Student: The target is a cupin domain protein from Planctomycetota: MDIPQVINAGDASIGDMGQGYLVTGKNVDLRRWDEEPGNACQSSCRDYETVGYLISGQMEIEINGQCATLNPGDSWLVPAGAKHHYRIIETIVAIEATSPPGRFQHKDE

The starting nanobody, numbered sequentially, is: EVQLVESGGGLVQTGGSLRLSCTASGSITIFYKMGWYRQVPGTQYELVAGIYRSGRTNYEDSVKGRFTISRDNAKNTLYLQMNSLKPEDTGMYYCAGRDAKTRERSWGQGTQVTVSS

The predicted pose of the binder on its target:
């Protein structure tokens, strides 16, 4: 019998890049980002698919050379293997889900 | 509570360099992110440069290529090397760290940087 998994926001583990690890399932995880304005990190290419949702702030995303500005309420998809880059325009709060879970097996390294 | 103390500010001519230091009263490894912030007259604080516990760094566009953030965990010290300084870099510079357990930000008291033309 599986017991519901609940993560209180204040108890979420924070990864070395500032990602807040929320719940992690067998096939998908959920993470939270809090980021300030500035040039985003280097372009990344991950072996998991990511979907995201912007709760507050403003950011720019570039995926495989295609750029878009994201406002609160917007969502995005980063396919597995896609080169992507973020730039924070106004302090953001966002959530992302990854499949397979990105937290383990060195996938976020 | 870990306390942060900045040093290394001062007056420098355009094109010059300064190195800011931020010494912590305890281990800086408790922070998932540390950074240097500056207050420009008439504005809120803005992140100038940040470094995550992973080693990932990020920079404000106007300082990229001129400023370098680094840290020395053994000395519990964060650094900002500022090269090719411009008058618009003038401001009060603050060190800050975000606690990995509480997400709370600890601030230093600031160090003044003044770049003369």
């Amino acid at each position: 019998m599986d017991i519901p998994q609940v993560i209180n926001a204040g108890d979420a583990s924070i990864g070395d890049m500032g990602q807040g690890y929320l719940v992690t399932g067998k096939n998908v995880d959920l993470r939270r980002w809090d980021e300030e304005p500035g040039n985003a990190c280097q372009s990344s290419c991950r072996d998991y698919e990511t979907v995201g949702y912007l709760i507050s702030g403003q950011m720019e995303i570039e995926i495989n050379g295609q750029c878009a500005t994201l406002n609160p309420g917007d969502s995005w998809l980063v396919p597995a293997g896609a080169k992507h880059h973020y730039r924070i325009i106004e302090t953001i709060v966002a959530i992302e889900a990854t499949s397979p879970p990105g937290r383990f097996q060195h996938k976020d390294e | 509570e870990v306390q942060l103390v900045e040093s290394g500010g001062g007056l420098v001519q355009t094109g010059g360099s300064l190195r800011l230091s931020c010494t912590a009263s305890g281990s800086i490894t408790i922070f998932y992110k540390m950074g240097w912030y500056r207050q420009v007259p008439g504005t809120q604080y803005e992140l100038v440069a940040g470094i995550y516990r992973s080693g990932r760094t990020n920079y404000e566009d106007s300082v990229k290529g001129r400023f370098t953030i680094s840290r020395d965990n053994a000395k519990n010290t964060l650094y900002l090397q500022m090269n090719s300084l411009k008058p618009e870099d003038t401001g009060m510079y603050y060190c800050a760290g975000r606690d990995a357990k509480t997400r709370e930000r600890s601030w230093g008291q600031g160090t003044q940087v003044t770049v003369s033309s």

Tutor: All the structures and binding outcomes here are computed, not measured.

Student: What does Y32H/S54E/T57V/R98L do? The nanobody's Y32 packs against target I14 and G18, and its S54 bonds to D16, backbone to backbone. T57 and R98 only graze the target.

Tutor: This mutant scores far below the start, which remains our reference. The model cannot place it reliably. Glutamate beside the acidic D16 may be repelled.

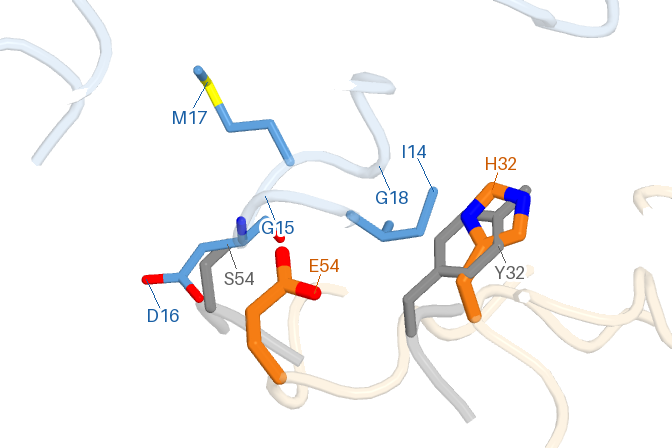
Y32H and S54E near target I14 to G18, with old side chains gray, new ones orange and target residues blue. Here and below, any dashes link polar atoms that lie close in one sampled model; the text follows the consensus of the predictions, so the two can differ.

Student: And Y52M/R53N/T57V/A100T? In CDR2, Y52 lies against target M17 and G18 and hydrogen-bonds to E35, while R53 salt-bridges to D16.

Tutor: It is predicted to impair binding, and its pose is uncertain. Losing the ring or the positive charge could be responsible.

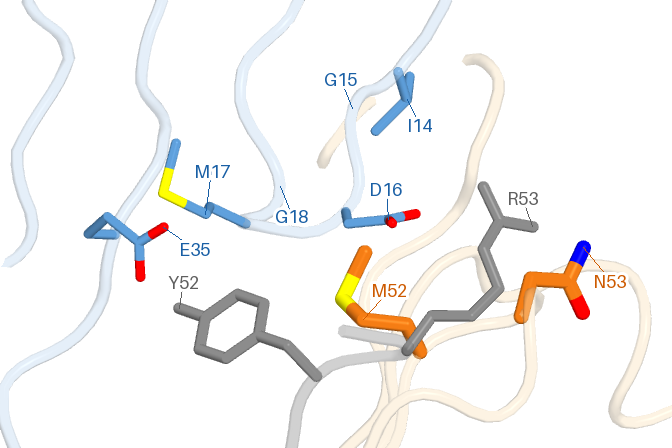
Y52M and R53N near target D16, M17 and E35.

Student: What about Y59N/A100S? Y59 makes a backbone hydrogen bond with target N39, and A100 in CDR3 brushes I14.

Tutor: The mutant scores above the reference and replaces it. N59 keeps the backbone bond, and S100 still just brushes I14. The new contacts are nearby: binder R56 bonds to the S43 backbone, and T57 engages C41 and Q42. Perhaps a smaller residue at 59 lets CDR2 settle closer, though neither edit appears alone.

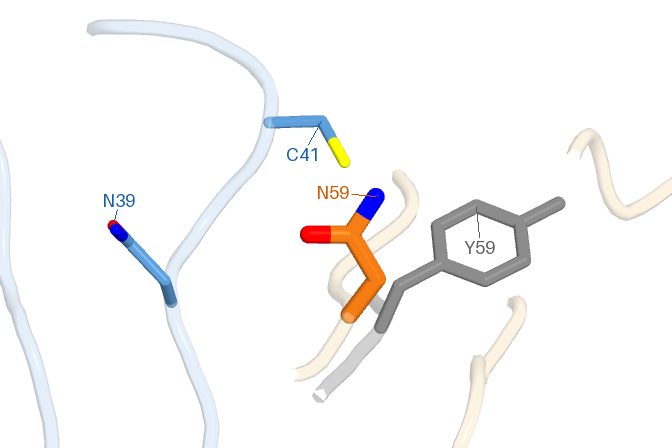
Y59N beside target N39 and C41.

Student: Y52H/N58W changes the ring on target M17 and enlarges a residue that skims G38 to C41. How does it fare?

Tutor: It is much less likely to bind, by the model, with no dependable pose. Histidine may suit methionine poorly, or tryptophan may crowd the surface.

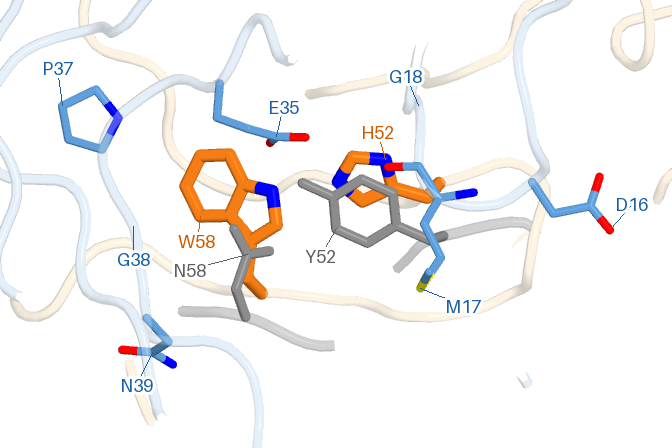
Y52H and N58W near target M17, E35 and N39.

Student: Take Y52R/R53S/T57I/N59Y. Besides the contacts with target M17, D16 and N39, it involves T57, which now hydrogen-bonds to C41 and Q42.

Tutor: It falls far below the reference and has no settled position. Serine cannot form the D16 salt bridge, and isoleucine lacks threonine's hydroxyl; either could matter.

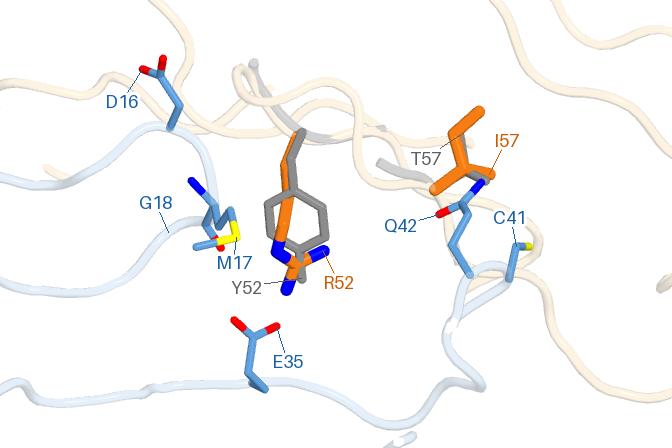
Y52R and T57I, overlaid on the reference pose, near target M17, E35, C41 and Q42.

Student: And Y52H/S54T/N59Y/R105K? The first three positions meet target M17, D16 and N39, and R105 salt-bridges to E36.

Tutor: This is predicted to impair binding severely, leaving no trustworthy contacts. Lysine preserves the charge, so I would suspect the CDR2 edits first.

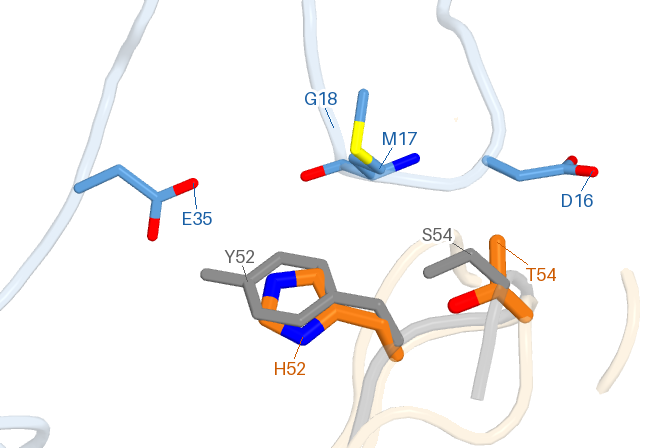
Y52H and S54T near target D16, M17 and E35.

Student: What happens with R56S/T57S? R56 hydrogen-bonds to target Q42, S43 and S44, alongside T57's contacts with C41 and Q42.

Tutor: The mutant scores far lower. Neither serine holds a steady contact, and N59 loses its bond to N39, although a few contacts appear elsewhere. This loop probably needs arginine's reach, threonine's extra packing, or both.

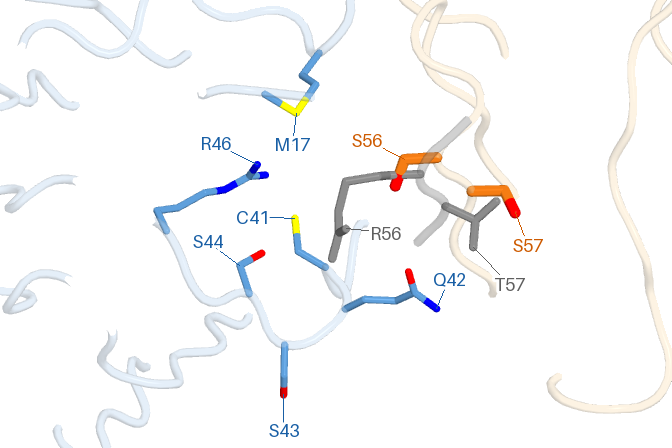
R56S and T57S beside target C41 to S44.

Student: Consider K33R/T57I/N59Y/S100A. K33 in CDR1 salt-bridges to target E36, T57 holds C41 and Q42, and the other two edits restore starting residues.

Tutor: Binding becomes far less likely, by the model, and the placement is unclear. The reversions may forfeit the earlier gain, with the other edits adding to the cost.

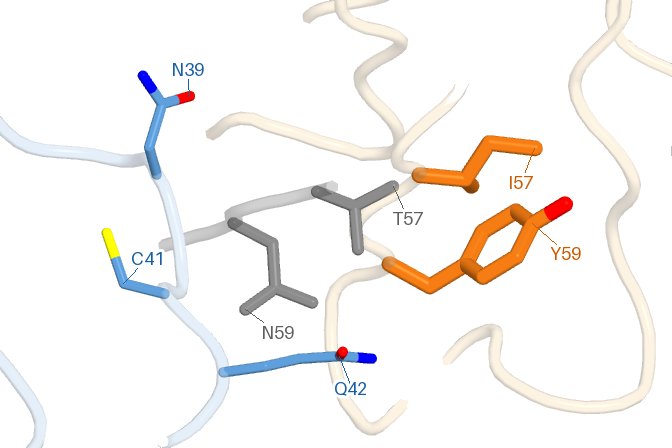
T57I and N59Y near target N39, C41 and Q42.

Student: How about R53Y/S54E/T57D/R103H? The first three sit on target D16 and C41, while R103 packs against I14 and bonds to the A12 backbone.

Tutor: It lands well below the reference, without a reliable pose. Removing two arginines and adding two acids plausibly clashes with a site bearing D16, D34, E35 and E36.

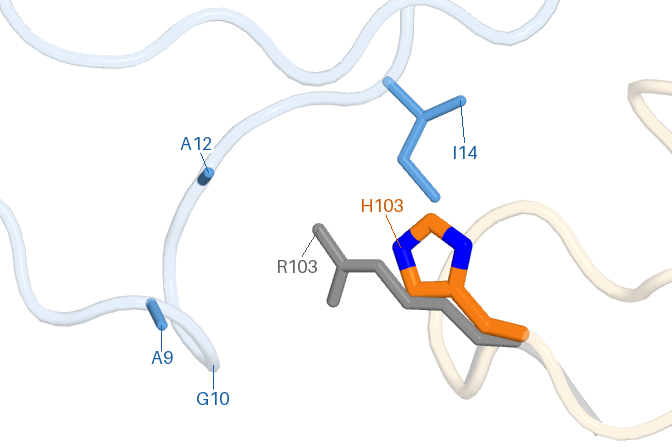
R103H, overlaid on the reference pose, near target A12 and I14.

Student: R53P/S54R edits both residues whose backbones bond to target D16. What follows?

Tutor: It is predicted to impair binding greatly, and no clear pose emerges. Proline has no backbone NH and restricts the turn, which moving the charge along by one may not offset.

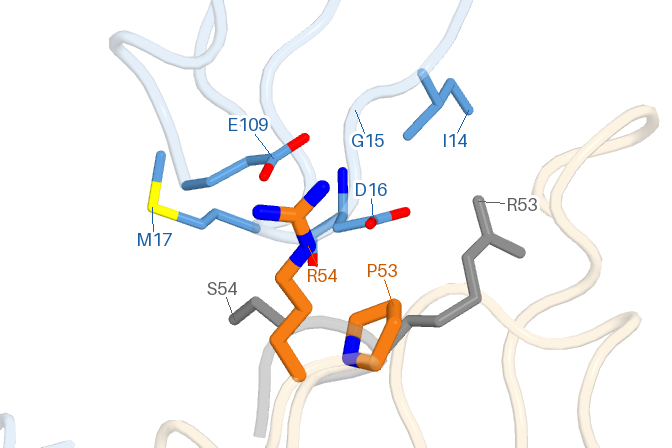
R53P and S54R, overlaid on the reference pose, near target D16 and M17.

Student: And Y52P/R53P/T57V/R103P, at the contacts with target M17, D16, C41 and I14?

Tutor: The mutant scores far below the reference and cannot be positioned with confidence. Three prolines probably distort the loops as well as removing contacting side chains.

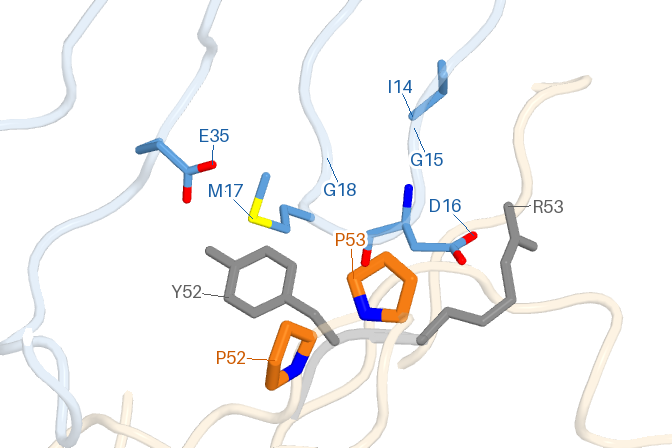
Y52P and R53P, overlaid on the reference pose, near target D16, M17 and E35.

Student: What of R53K/S54H, again at the pair that grips target D16?

Tutor: It is much less likely to bind, by the model. K53 keeps the salt bridge and H54 packs on M17, but both backbone bonds to D16 vanish. That suggests the turn's shape matters, and charge alone is insufficient.

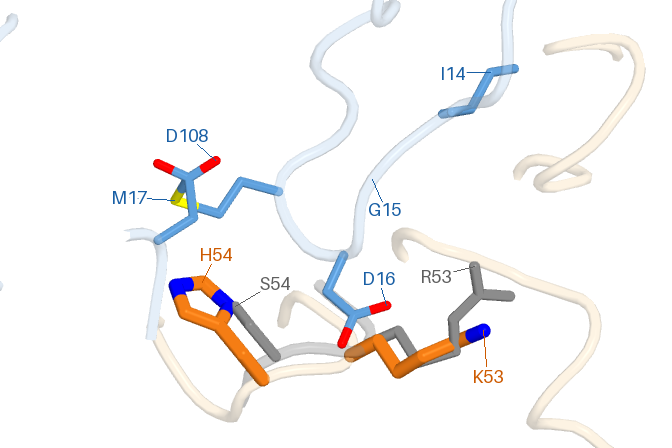
R53K and S54H near target D16 and M17.

Student: Now Y32L/Y52K/N58Y/N59W. Y32 covers target I14 and G18, Y52 meets M17 and E35, and N58 and N59 lie along N39.

Tutor: It scores far lower. Yet L32 keeps the packing, K52 salt-bridges to E35, and the new rings rest on A40 and C41. Binder L47 loses E36 and R56 loses S43, so the bulk may shift the fit, but the contacts don't readily explain so large a drop.

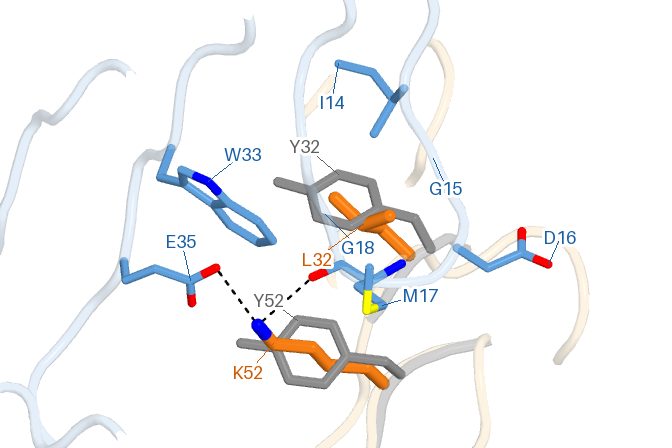
Y52K and Y32L near target I14, M17, G18 and E35.

Student: And S100T/R103K? S100 grazes target I14, while R103 packs on it and bonds to A12.

Tutor: This scores about level with the reference, which stays. T100 remains peripheral, and K103 packs on I14 while bonding to the G10 backbone instead. Another long, positive side chain apparently serves.

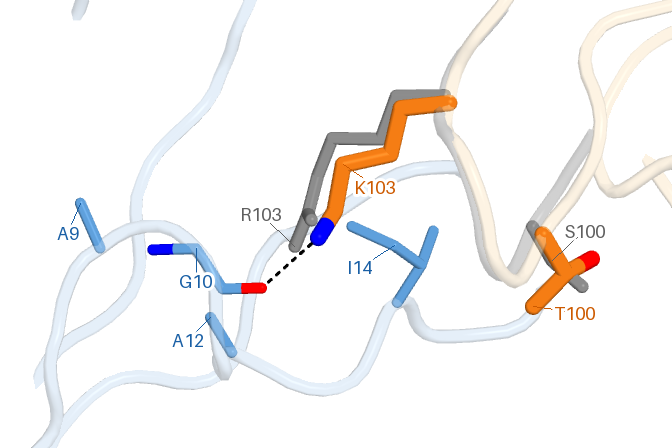
R103K and S100T near target G10, A12 and I14.

Student: What does K33T/R56V do? K33 pairs with target E36, and R56 reaches along Q42 to S44.

Tutor: It is predicted to impair binding sharply, with no credible pose. Both replacements are short and uncharged, so they probably cannot reach those partners.

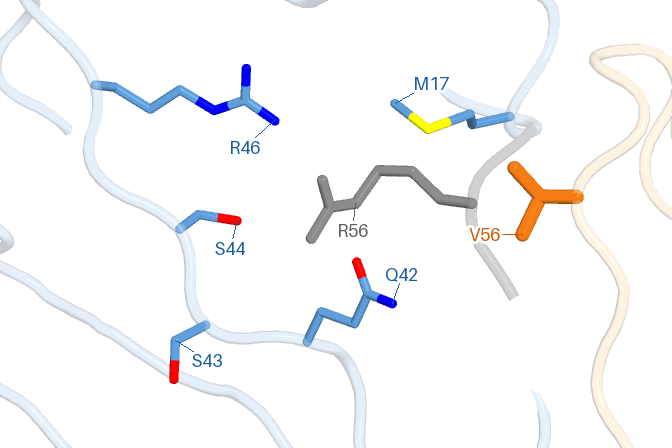
R56V beside target Q42, S43, S44 and R46.

Student: Next is Y52F/N58Q/T102N/R105K. Y52 contacts target M17 and E35, N58 skims N39, T102 has no steady partner, and R105 pairs with E36.

Tutor: This mutant is more likely to bind, by the model, and becomes the reference. F52 keeps the M17 packing without the E35 bond, so the hydroxyl seems dispensable. Q58 packs against N39, perhaps thanks to its extra length. K105 retains the salt bridge, and N102 stays free. No single edit can be credited.

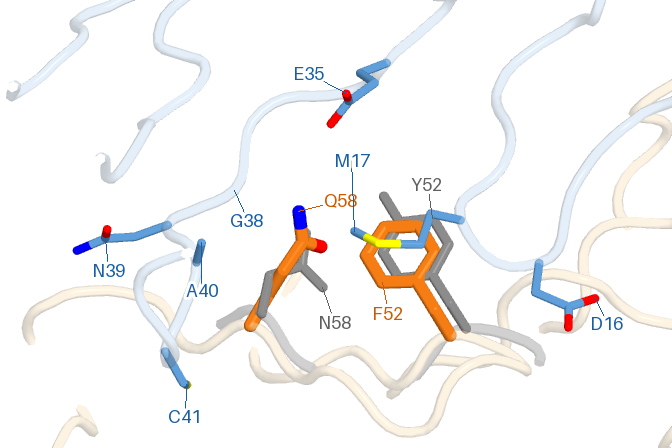
Y52F and N58Q near target M17, E35 and N39.

Student: How does Y32F/F52G/T57V/R103L fare? The first three rest on target I14, M17 and C41, and R103 now salt-bridges to D34.

Tutor: It scores far below the new reference, and its placement is unresolved. Glycine offers M17 no side chain, and leucine cannot pair with D34, both plausible costs.

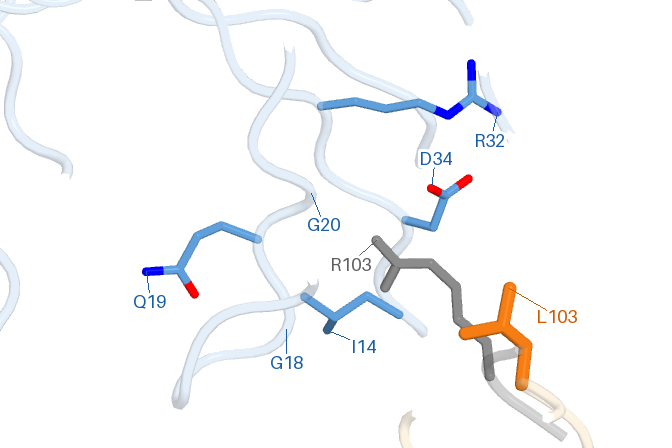
R103L, overlaid on the reference pose, near target I14, G18 and D34.

Student: And T57I/K105R? T57 bonds to target C41 and Q42, and K105 pairs with E36.

Tutor: The pair is predicted to impair binding. R105 keeps the salt bridge and I57 still holds C41, but the Q42 bonds disappear, as does R56's bond to S43. Threonine's missing hydroxyl is the likelier cause.

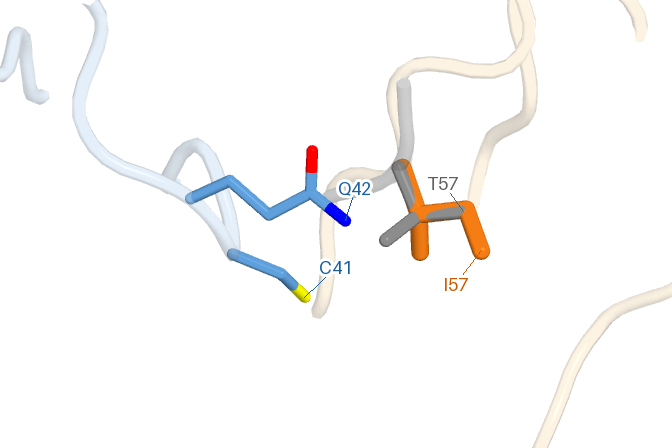
T57I beside target C41 and Q42.

Student: What about Y32T/F52M/R53K/R98G? The two rings cover target I14, G18 and M17, R53 grips D16, and R98 just reaches E36.

Tutor: Binding is far less likely, by the model, and no firm pose results. Losing both rings may leave that stretch poorly covered.

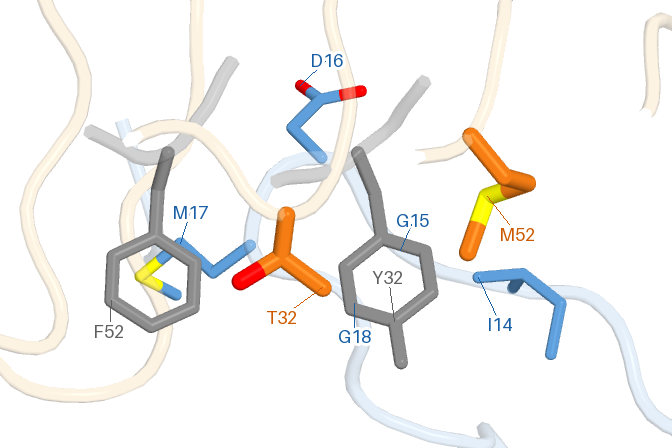
Y32T and F52M near target I14, M17 and G18.

Student: Which design is best overall?

Tutor: The one carrying Y52F/N58Q/Y59N/A100S/T102N/R105K. It scores far above the start, with moderate confidence in its predicted interface: EVQLVESGGGLVQTGGSLRLSCTASGSITIFYKMGWYRQVPGTQYELVAGIFRSGRTQNEDSVKGRFTISRDNAKNTLYLQMNSLKPEDTGMYYCAGRDSKNREKSWGQGTQVTVSS

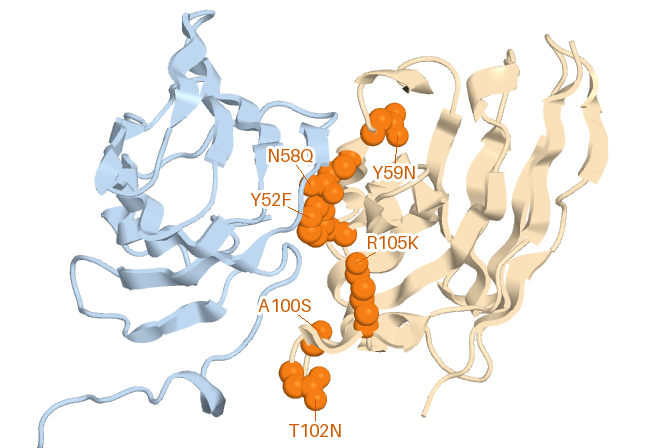
The final complex, with the target pale blue, the binder pale orange and side chains changed from the start as orange spheres.

Student: So what does this target want?

Tutor: The predictions favor a CDR2 that grips two stretches of target backbone. Binder R53 and a small S54 hold D16, while R56, T57 and N59 follow N39 to S44, with threonine's hydroxyl available for Q42 and Q58 packing on N39.

They also favor rings at binder 32 and 52, over target I14, G18 and M17, and long positive side chains: K33 and K105 for E36, and arginine or lysine at 103 over I14. Framework Y37 and D61 add hydrogen bonds to E36 and N39.

They disfavor prolines in the contact loops, acids near D16, shortening 56, replacing T57 and large rings at 58 or 59. Since every mutant combines edits, these preferences remain inferences.